A lysine flanked by two methionines marks this site on the biotin-binding subunit of a carboxyl transferase from Fervidicoccus fontis. In proteins of this family, that lysine is where biotin is attached.

The target sequence was: MVVVTSKVPGKIVDILVKDGDEVKKNQVLLKIESMKMIIETRSPKDGKVEKIFVSKGDFVQKDKPLLEIS

The binder began as this antibody Fv: VH: EVKLEESGGGLVQPGGSMKLSCAASGFDFREYVQDWVRQSPEKGLEWVAEIDKKRKKYATNYAESVKGRFTISRDDSRSVVYLQMNNLKPEDTGIYYCTGNGPGYWGQGTTLTVSS VL: DIVLTQSPASLAVSLGQRATISCRASESVVKGGFIFLNWFQQKAGQPPKFLIYAADVLFSGVPARFSGSGSGTDFSLIIHPVEEDDTAVYFCQQLKKVPPTFGGGTKLEIK

Nothing here was measured in an experiment; both structures and binding effects were predicted by computer. HC and LC denote the antibody's heavy and light chains, each numbered sequentially. Every candidate was built on, and compared with, the best design so far, called the template.

The first candidate carried HC Q34M, at a CDR-H1 glutamine with no lasting target contact. It was predicted to bind worse. The methionine made no steady contact either, and LC Tyr53 lost its hold on target Val8, suggesting an indirect effect.

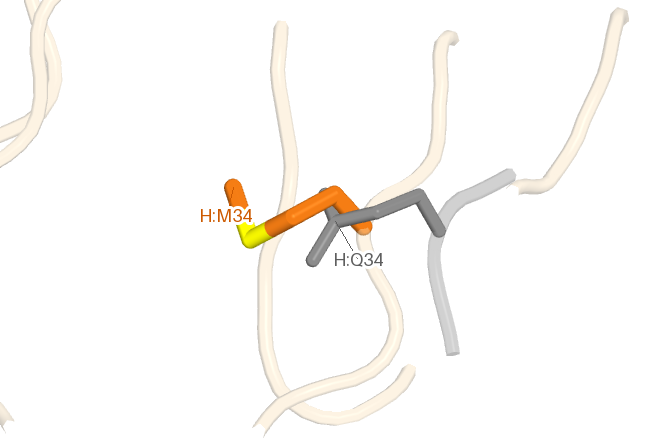
HC Q34M, with the old side chain in gray and the new in orange; target residues, blue in other close-ups, are too distant to appear. Each close-up shows one of several predicted models, with close polar atoms joined by dashes; some don't hold up in repeat predictions, and the text doesn't count them.

LC Y53E replaced a framework tyrosine that lay against target Val8 and Ile39. Predicted affinity fell sharply, and the complex could not be modelled reliably. A charged carboxylate was probably a poor substitute for a ring on this hydrophobic patch.

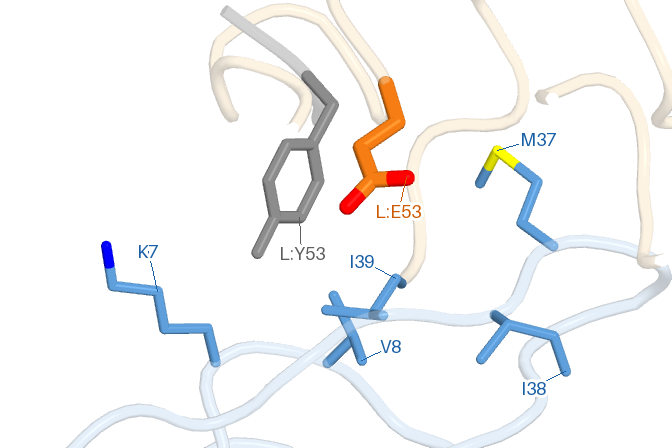
LC Y53E with target Lys7, Val8, Met37, Ile38 and Ile39.

Next came LC F34Y with LC L95I. The phenylalanine rested on target Val8 and Pro9, while the leucine had no regular partner. The modelled interface was about as good as before. Tyrosine kept those contacts and added target Ser34, and isoleucine stayed disengaged. Neither conservative swap was kept.

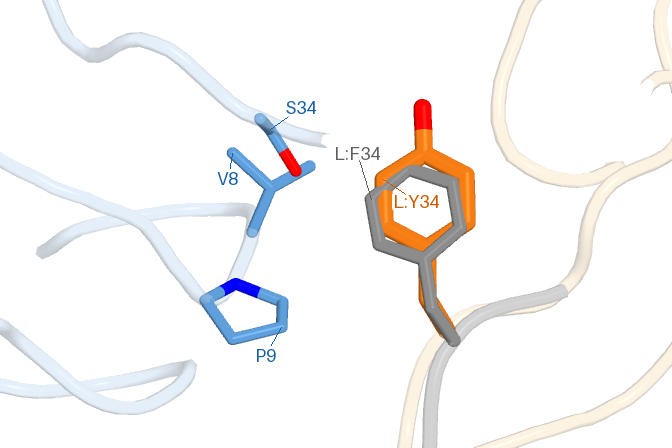
LC F34Y beside target Val8, Pro9 and Ser34.

In CDR-H3, HC N101E changed an asparagine that touched target Met37 and Ile38 and hydrogen-bonded to the latter's backbone. This candidate was far inferior by the score. No trustworthy pose emerged, but glutamate is longer, charged and lacks the amide's donor, any of which might spoil a close approach to backbone.

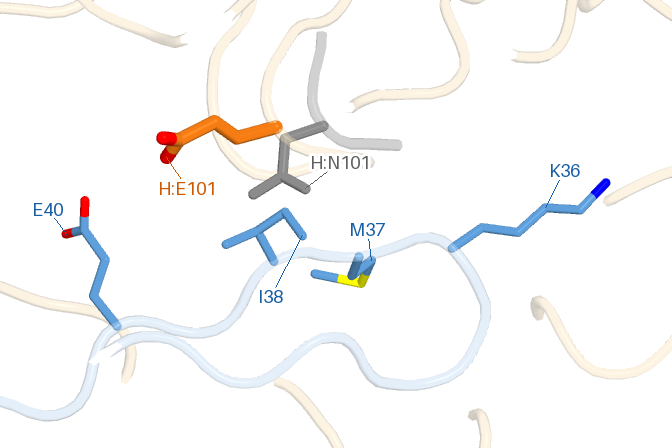
HC N101E laid onto the earlier design's pose, with target Lys36, Met37, Ile38 and Glu40.

HC Y32V shrank a CDR-H1 tyrosine that leaned on target Ile38. Predicted affinity rose greatly, and this became the template. Valine only grazed Ile38, LC Tyr53 picked up target Met37, and HC Arg55 came near the similarly charged target Lys11. These contacts hardly explain the gain; perhaps losing the ring let the antibody settle better.

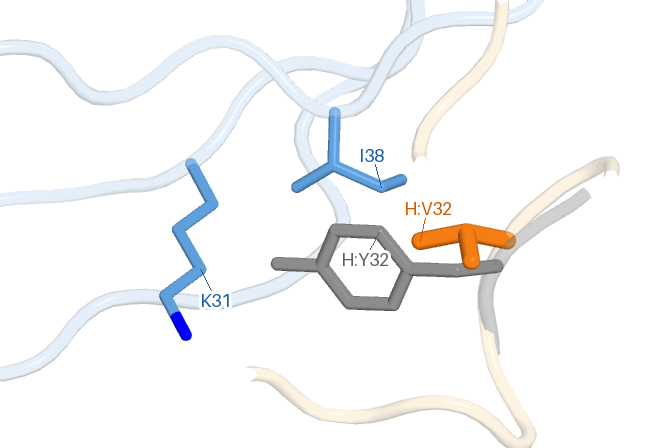
HC Y32V with target Lys31 and Ile38.

LC F36Y added a hydroxyl to a CDR-L1 ring sitting on target Met35. The modelled interface deteriorated badly. Tyrosine still met Met35, while LC Phe34 gained target Val8 and LC Tyr53 lost target Met37. That suggested a shift in seating, though the cause was unclear.

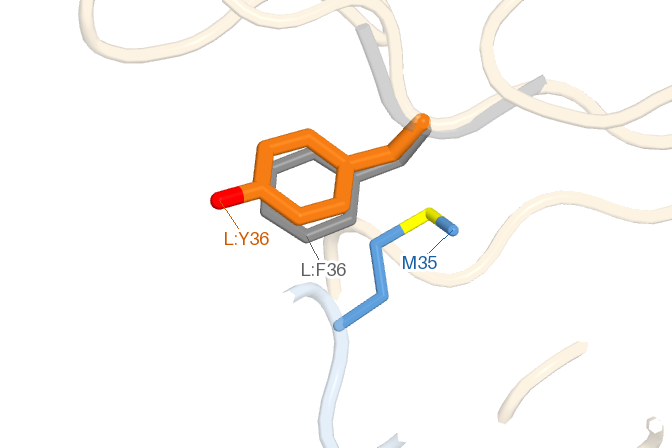
LC F36Y next to target Met35.

LC G33E and LC L95H were tried together, at a glycine that brushed target Pro9 and a leucine that skimmed target Met35. The pair was predicted to bind better and entered the template. Glutamate lay against target Pro9 and Gln61 and hydrogen-bonded to the Lys62 backbone, and histidine settled onto Met35, although HC Asn101 lost target Met37. Either swap, or both, could have helped by filling out a marginal contact.

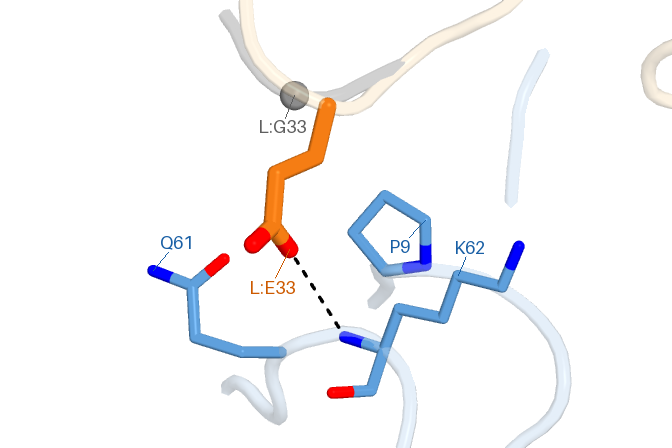
LC G33E with target Pro9, Gln61 and Lys62.

HC E50Q and HC D52I neutralized CDR-H2 acids near target Lys36, which the glutamate held in a salt bridge and the aspartate by now touched only lightly. Predicted affinity fell steeply. Neither replacement engaged the target, and despite new packing on the methionines, LC Glu33 lost its backbone hydrogen bond. Leaving the lysine without a countercharge was the likely cost.

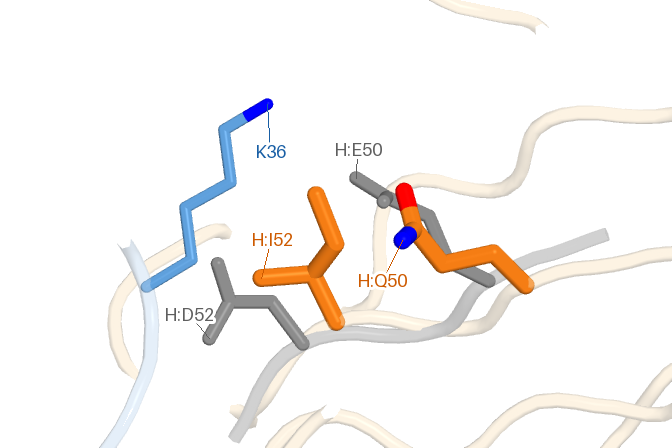
HC E50Q and D52I around target Lys36.

Another candidate combined HC K53L, at a lysine salt-bridged to target Glu33, with LC F36M, at the ring on target Met35. It was predicted to bind far worse. The new methionine kept that packing, but leucine lost the bridge, and LC Glu33's hydrogen bond went too. A renewed bridge from HC Asp52 to target Lys36 apparently did not compensate. The blame could not be divided between the swaps.

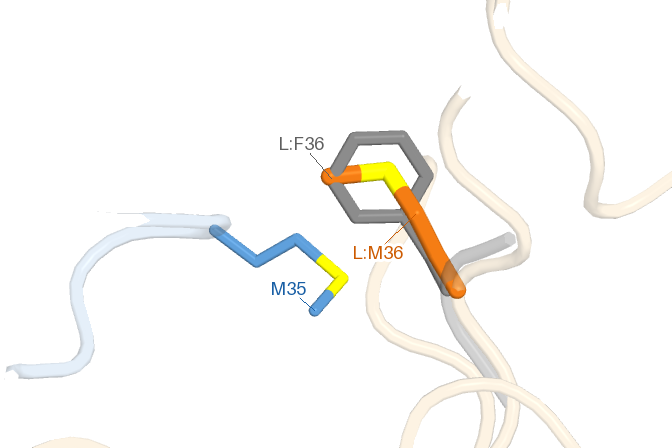
LC F36M beside target Met35.

HC G102T gave a side chain to a CDR-H3 glycine just within reach of target Lys36. By the score, the result was much inferior. Threonine made only glancing contact with Lys36 and Met37, HC Pro103 came off target Met37, and LC Glu33 lost its hydrogen bond. The loop may need glycine's small size or backbone freedom.

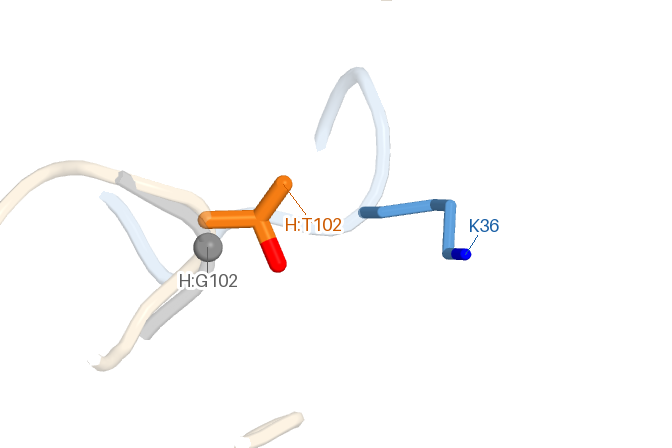
HC G102T near target Lys36.

HC N101T returned to the asparagine bonded to the backbone of target Ile38. The modelled interface deteriorated severely. Threonine touched target Lys36 and bonded to its backbone instead, while LC Tyr53 lost target Val8. Together with the glutamate result, this suggested that asparagine's particular reach and geometry mattered.

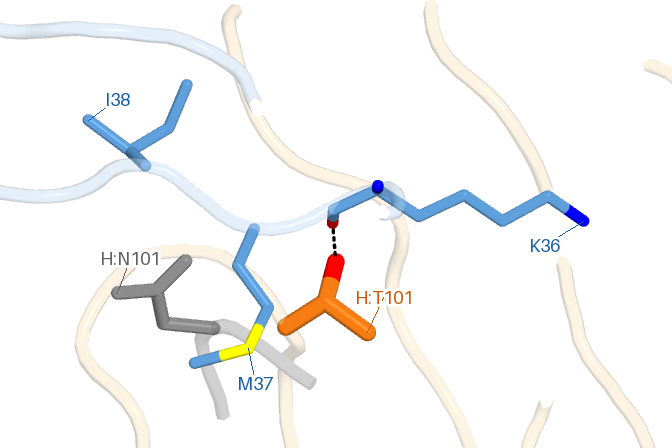
HC N101T with target Lys36, Met37 and Ile38.

HC V33G and LC S60F altered residues in faint contact with target Lys36 and Arg42, respectively. Predicted affinity held level, and the template stood. Glycine had no steady partner, whereas phenylalanine lay against target Asn26 and Arg42. A loss and a gain may have cancelled, or neither may have mattered.

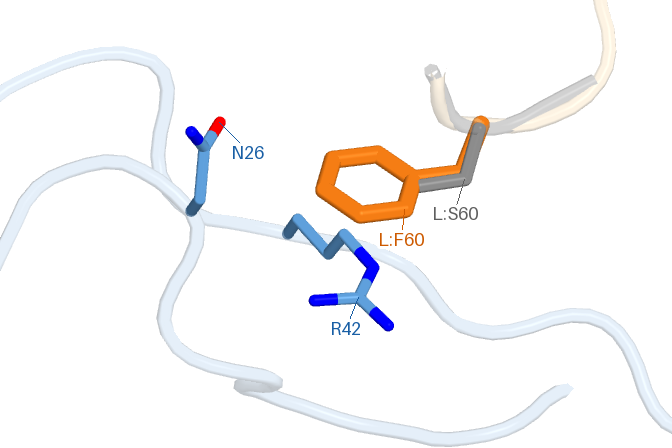
LC S60F with target Asn26 and Arg42.

LC F36Y was then tried on the current template, where the phenylalanine still rested on target Met35. This time the candidate was about equal by the score, and it was not adopted. Tyrosine preserved the contact. The arrival of LC Glu33 and His95 since the earlier attempt may have made the hydroxyl easier to accommodate.

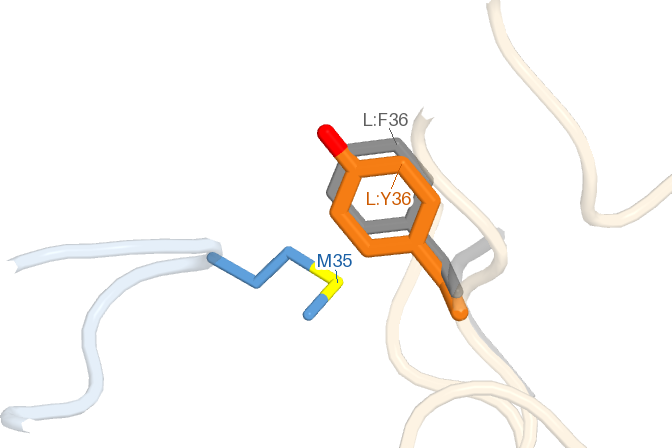
LC F36Y alongside target Met35.

HC E50A with HC N101Y replaced both the acid paired with target Lys36 and the asparagine on target Ile38. Predicted binding was far worse. Tyrosine touched Ile38 and found hydrogen bonds to target Lys31 and Glu40, but the backbone bond and the Lys36 bridge disappeared, as did contacts elsewhere. The new bonds seemingly could not replace the old anchors, though neither swap was tested alone.

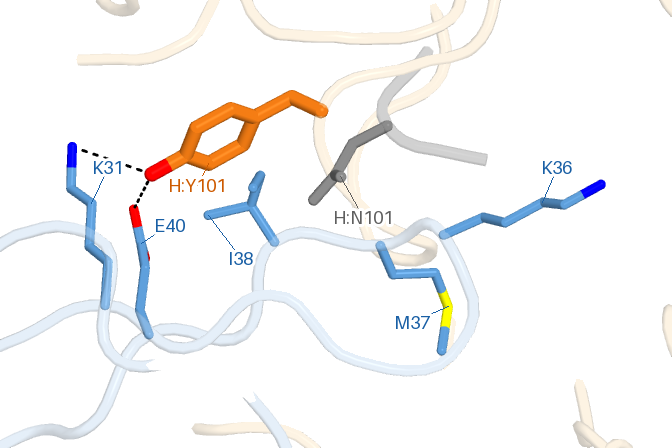
HC N101Y among target Lys31, Lys36, Met37, Ile38 and Glu40.

HC G104M changed a CDR-H3 glycine that had no consistent target contact. The modelled interface improved, and the swap joined the template. Methionine nestled against target Met37, which LC Phe50 and Tyr53 gave up, and HC Val33 closed onto target Lys36. A flexible hydrophobic chain plausibly fitted Met37 better than the rings had.

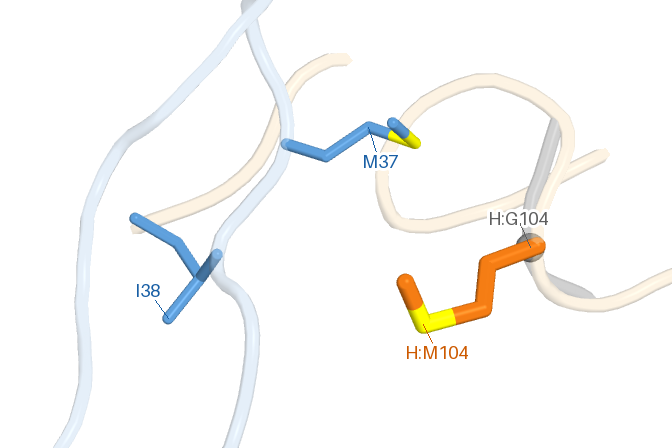
HC G104M with target Met37 and Ile38.

LC F36Y, at the ring on target Met35, was next paired with LC D56N, at a CDR-L2 aspartate salt-bridged to target Lys62. Predicted affinity scarcely moved, so neither was retained. Tyrosine stayed on Met35 and asparagine let go of Lys62, hinting that the bridge contributed little.

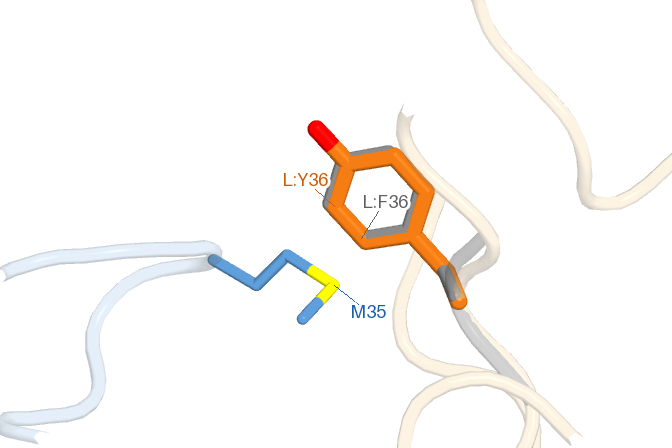
LC F36Y and target Met35.

LC D56Y alone put a ring in place of that same partner of target Lys62. The candidate was neither superior nor inferior by the score and was set aside. Tyrosine found no stable contact, strengthening the inference that this bridge was dispensable.

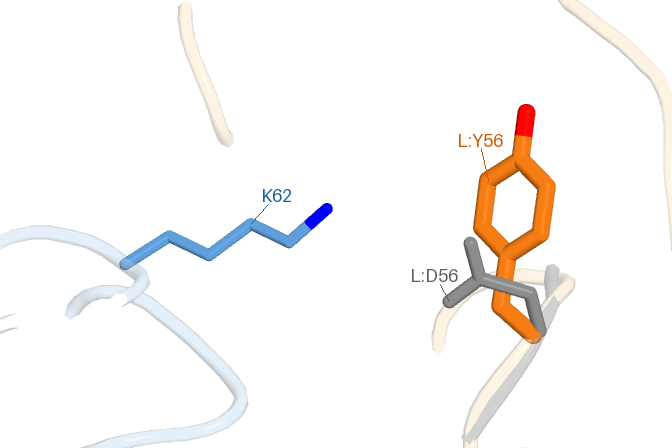
LC D56Y near target Lys62.

HC R55S shortened a CDR-H2 arginine that formed a salt bridge with target Glu33. It was predicted to bind about as well, leaving the template unchanged. Serine made no lasting contact, but HC Lys53 also paired with that glutamate in the template and may have sufficed.

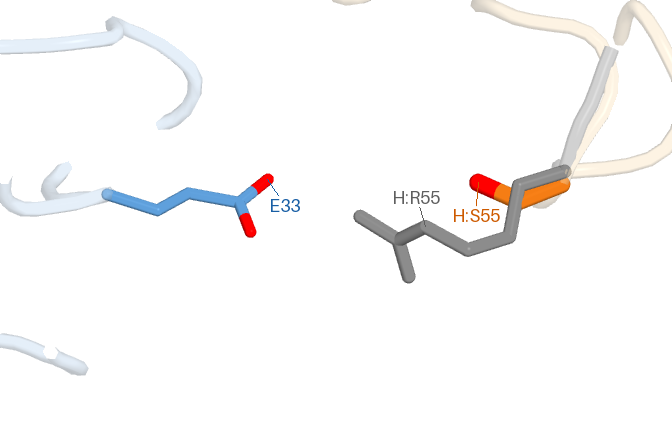
HC R55S near target Glu33.

The best design overall carried HC Y32V and G104M with LC G33E and L95H. It was predicted to bind far better than the starting antibody, with a confidently modelled interface.

Its sequence was: VH: EVKLEESGGGLVQPGGSMKLSCAASGFDFREVVQDWVRQSPEKGLEWVAEIDKKRKKYATNYAESVKGRFTISRDDSRSVVYLQMNNLKPEDTGIYYCTGNGPMYWGQGTTLTVSS VL: DIVLTQSPASLAVSLGQRATISCRASESVVKGEFIFLNWFQQKAGQPPKFLIYAADVLFSGVPARFSGSGSGTDFSLIIHPVEEDDTAVYFCQQHKKVPPTFGGGTKLEIK

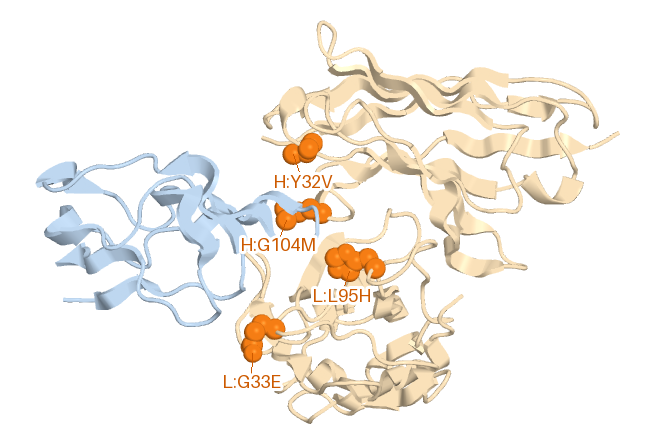
The whole final complex, with the target pale blue, the binder pale orange and side chains that differ from the start as orange spheres.

Against this target, the predictions favored an acid facing the central lysine and close packing around its neighboring methionines. HC Glu50 paired with target Lys36, with HC Val33 alongside. LC Phe36 and His95 covered target Met35, while HC Pro103 and Met104 covered Met37. In CDR-H3, the preferred residues were asparagine at HC 101, bonded to the target's Ile38 backbone, and glycine at HC 102. Compact valine did much better than tyrosine at HC 32.

Farther out, the favored design kept aromatic LC Tyr53 on target Val8 and Ile39, LC Glu33 and Phe34 around target Pro9, and positively charged HC Lys53 opposite target Glu33. The salt bridges from HC Arg55 and LC Asp56 appeared optional. The predictions argued against glutamate at LC 53 or HC 101, methionine at HC 34, and tyrosine at LC 36, which was neutral at best. They also discouraged stripping the charge from HC Glu50 or Lys53, although that evidence came only from paired swaps.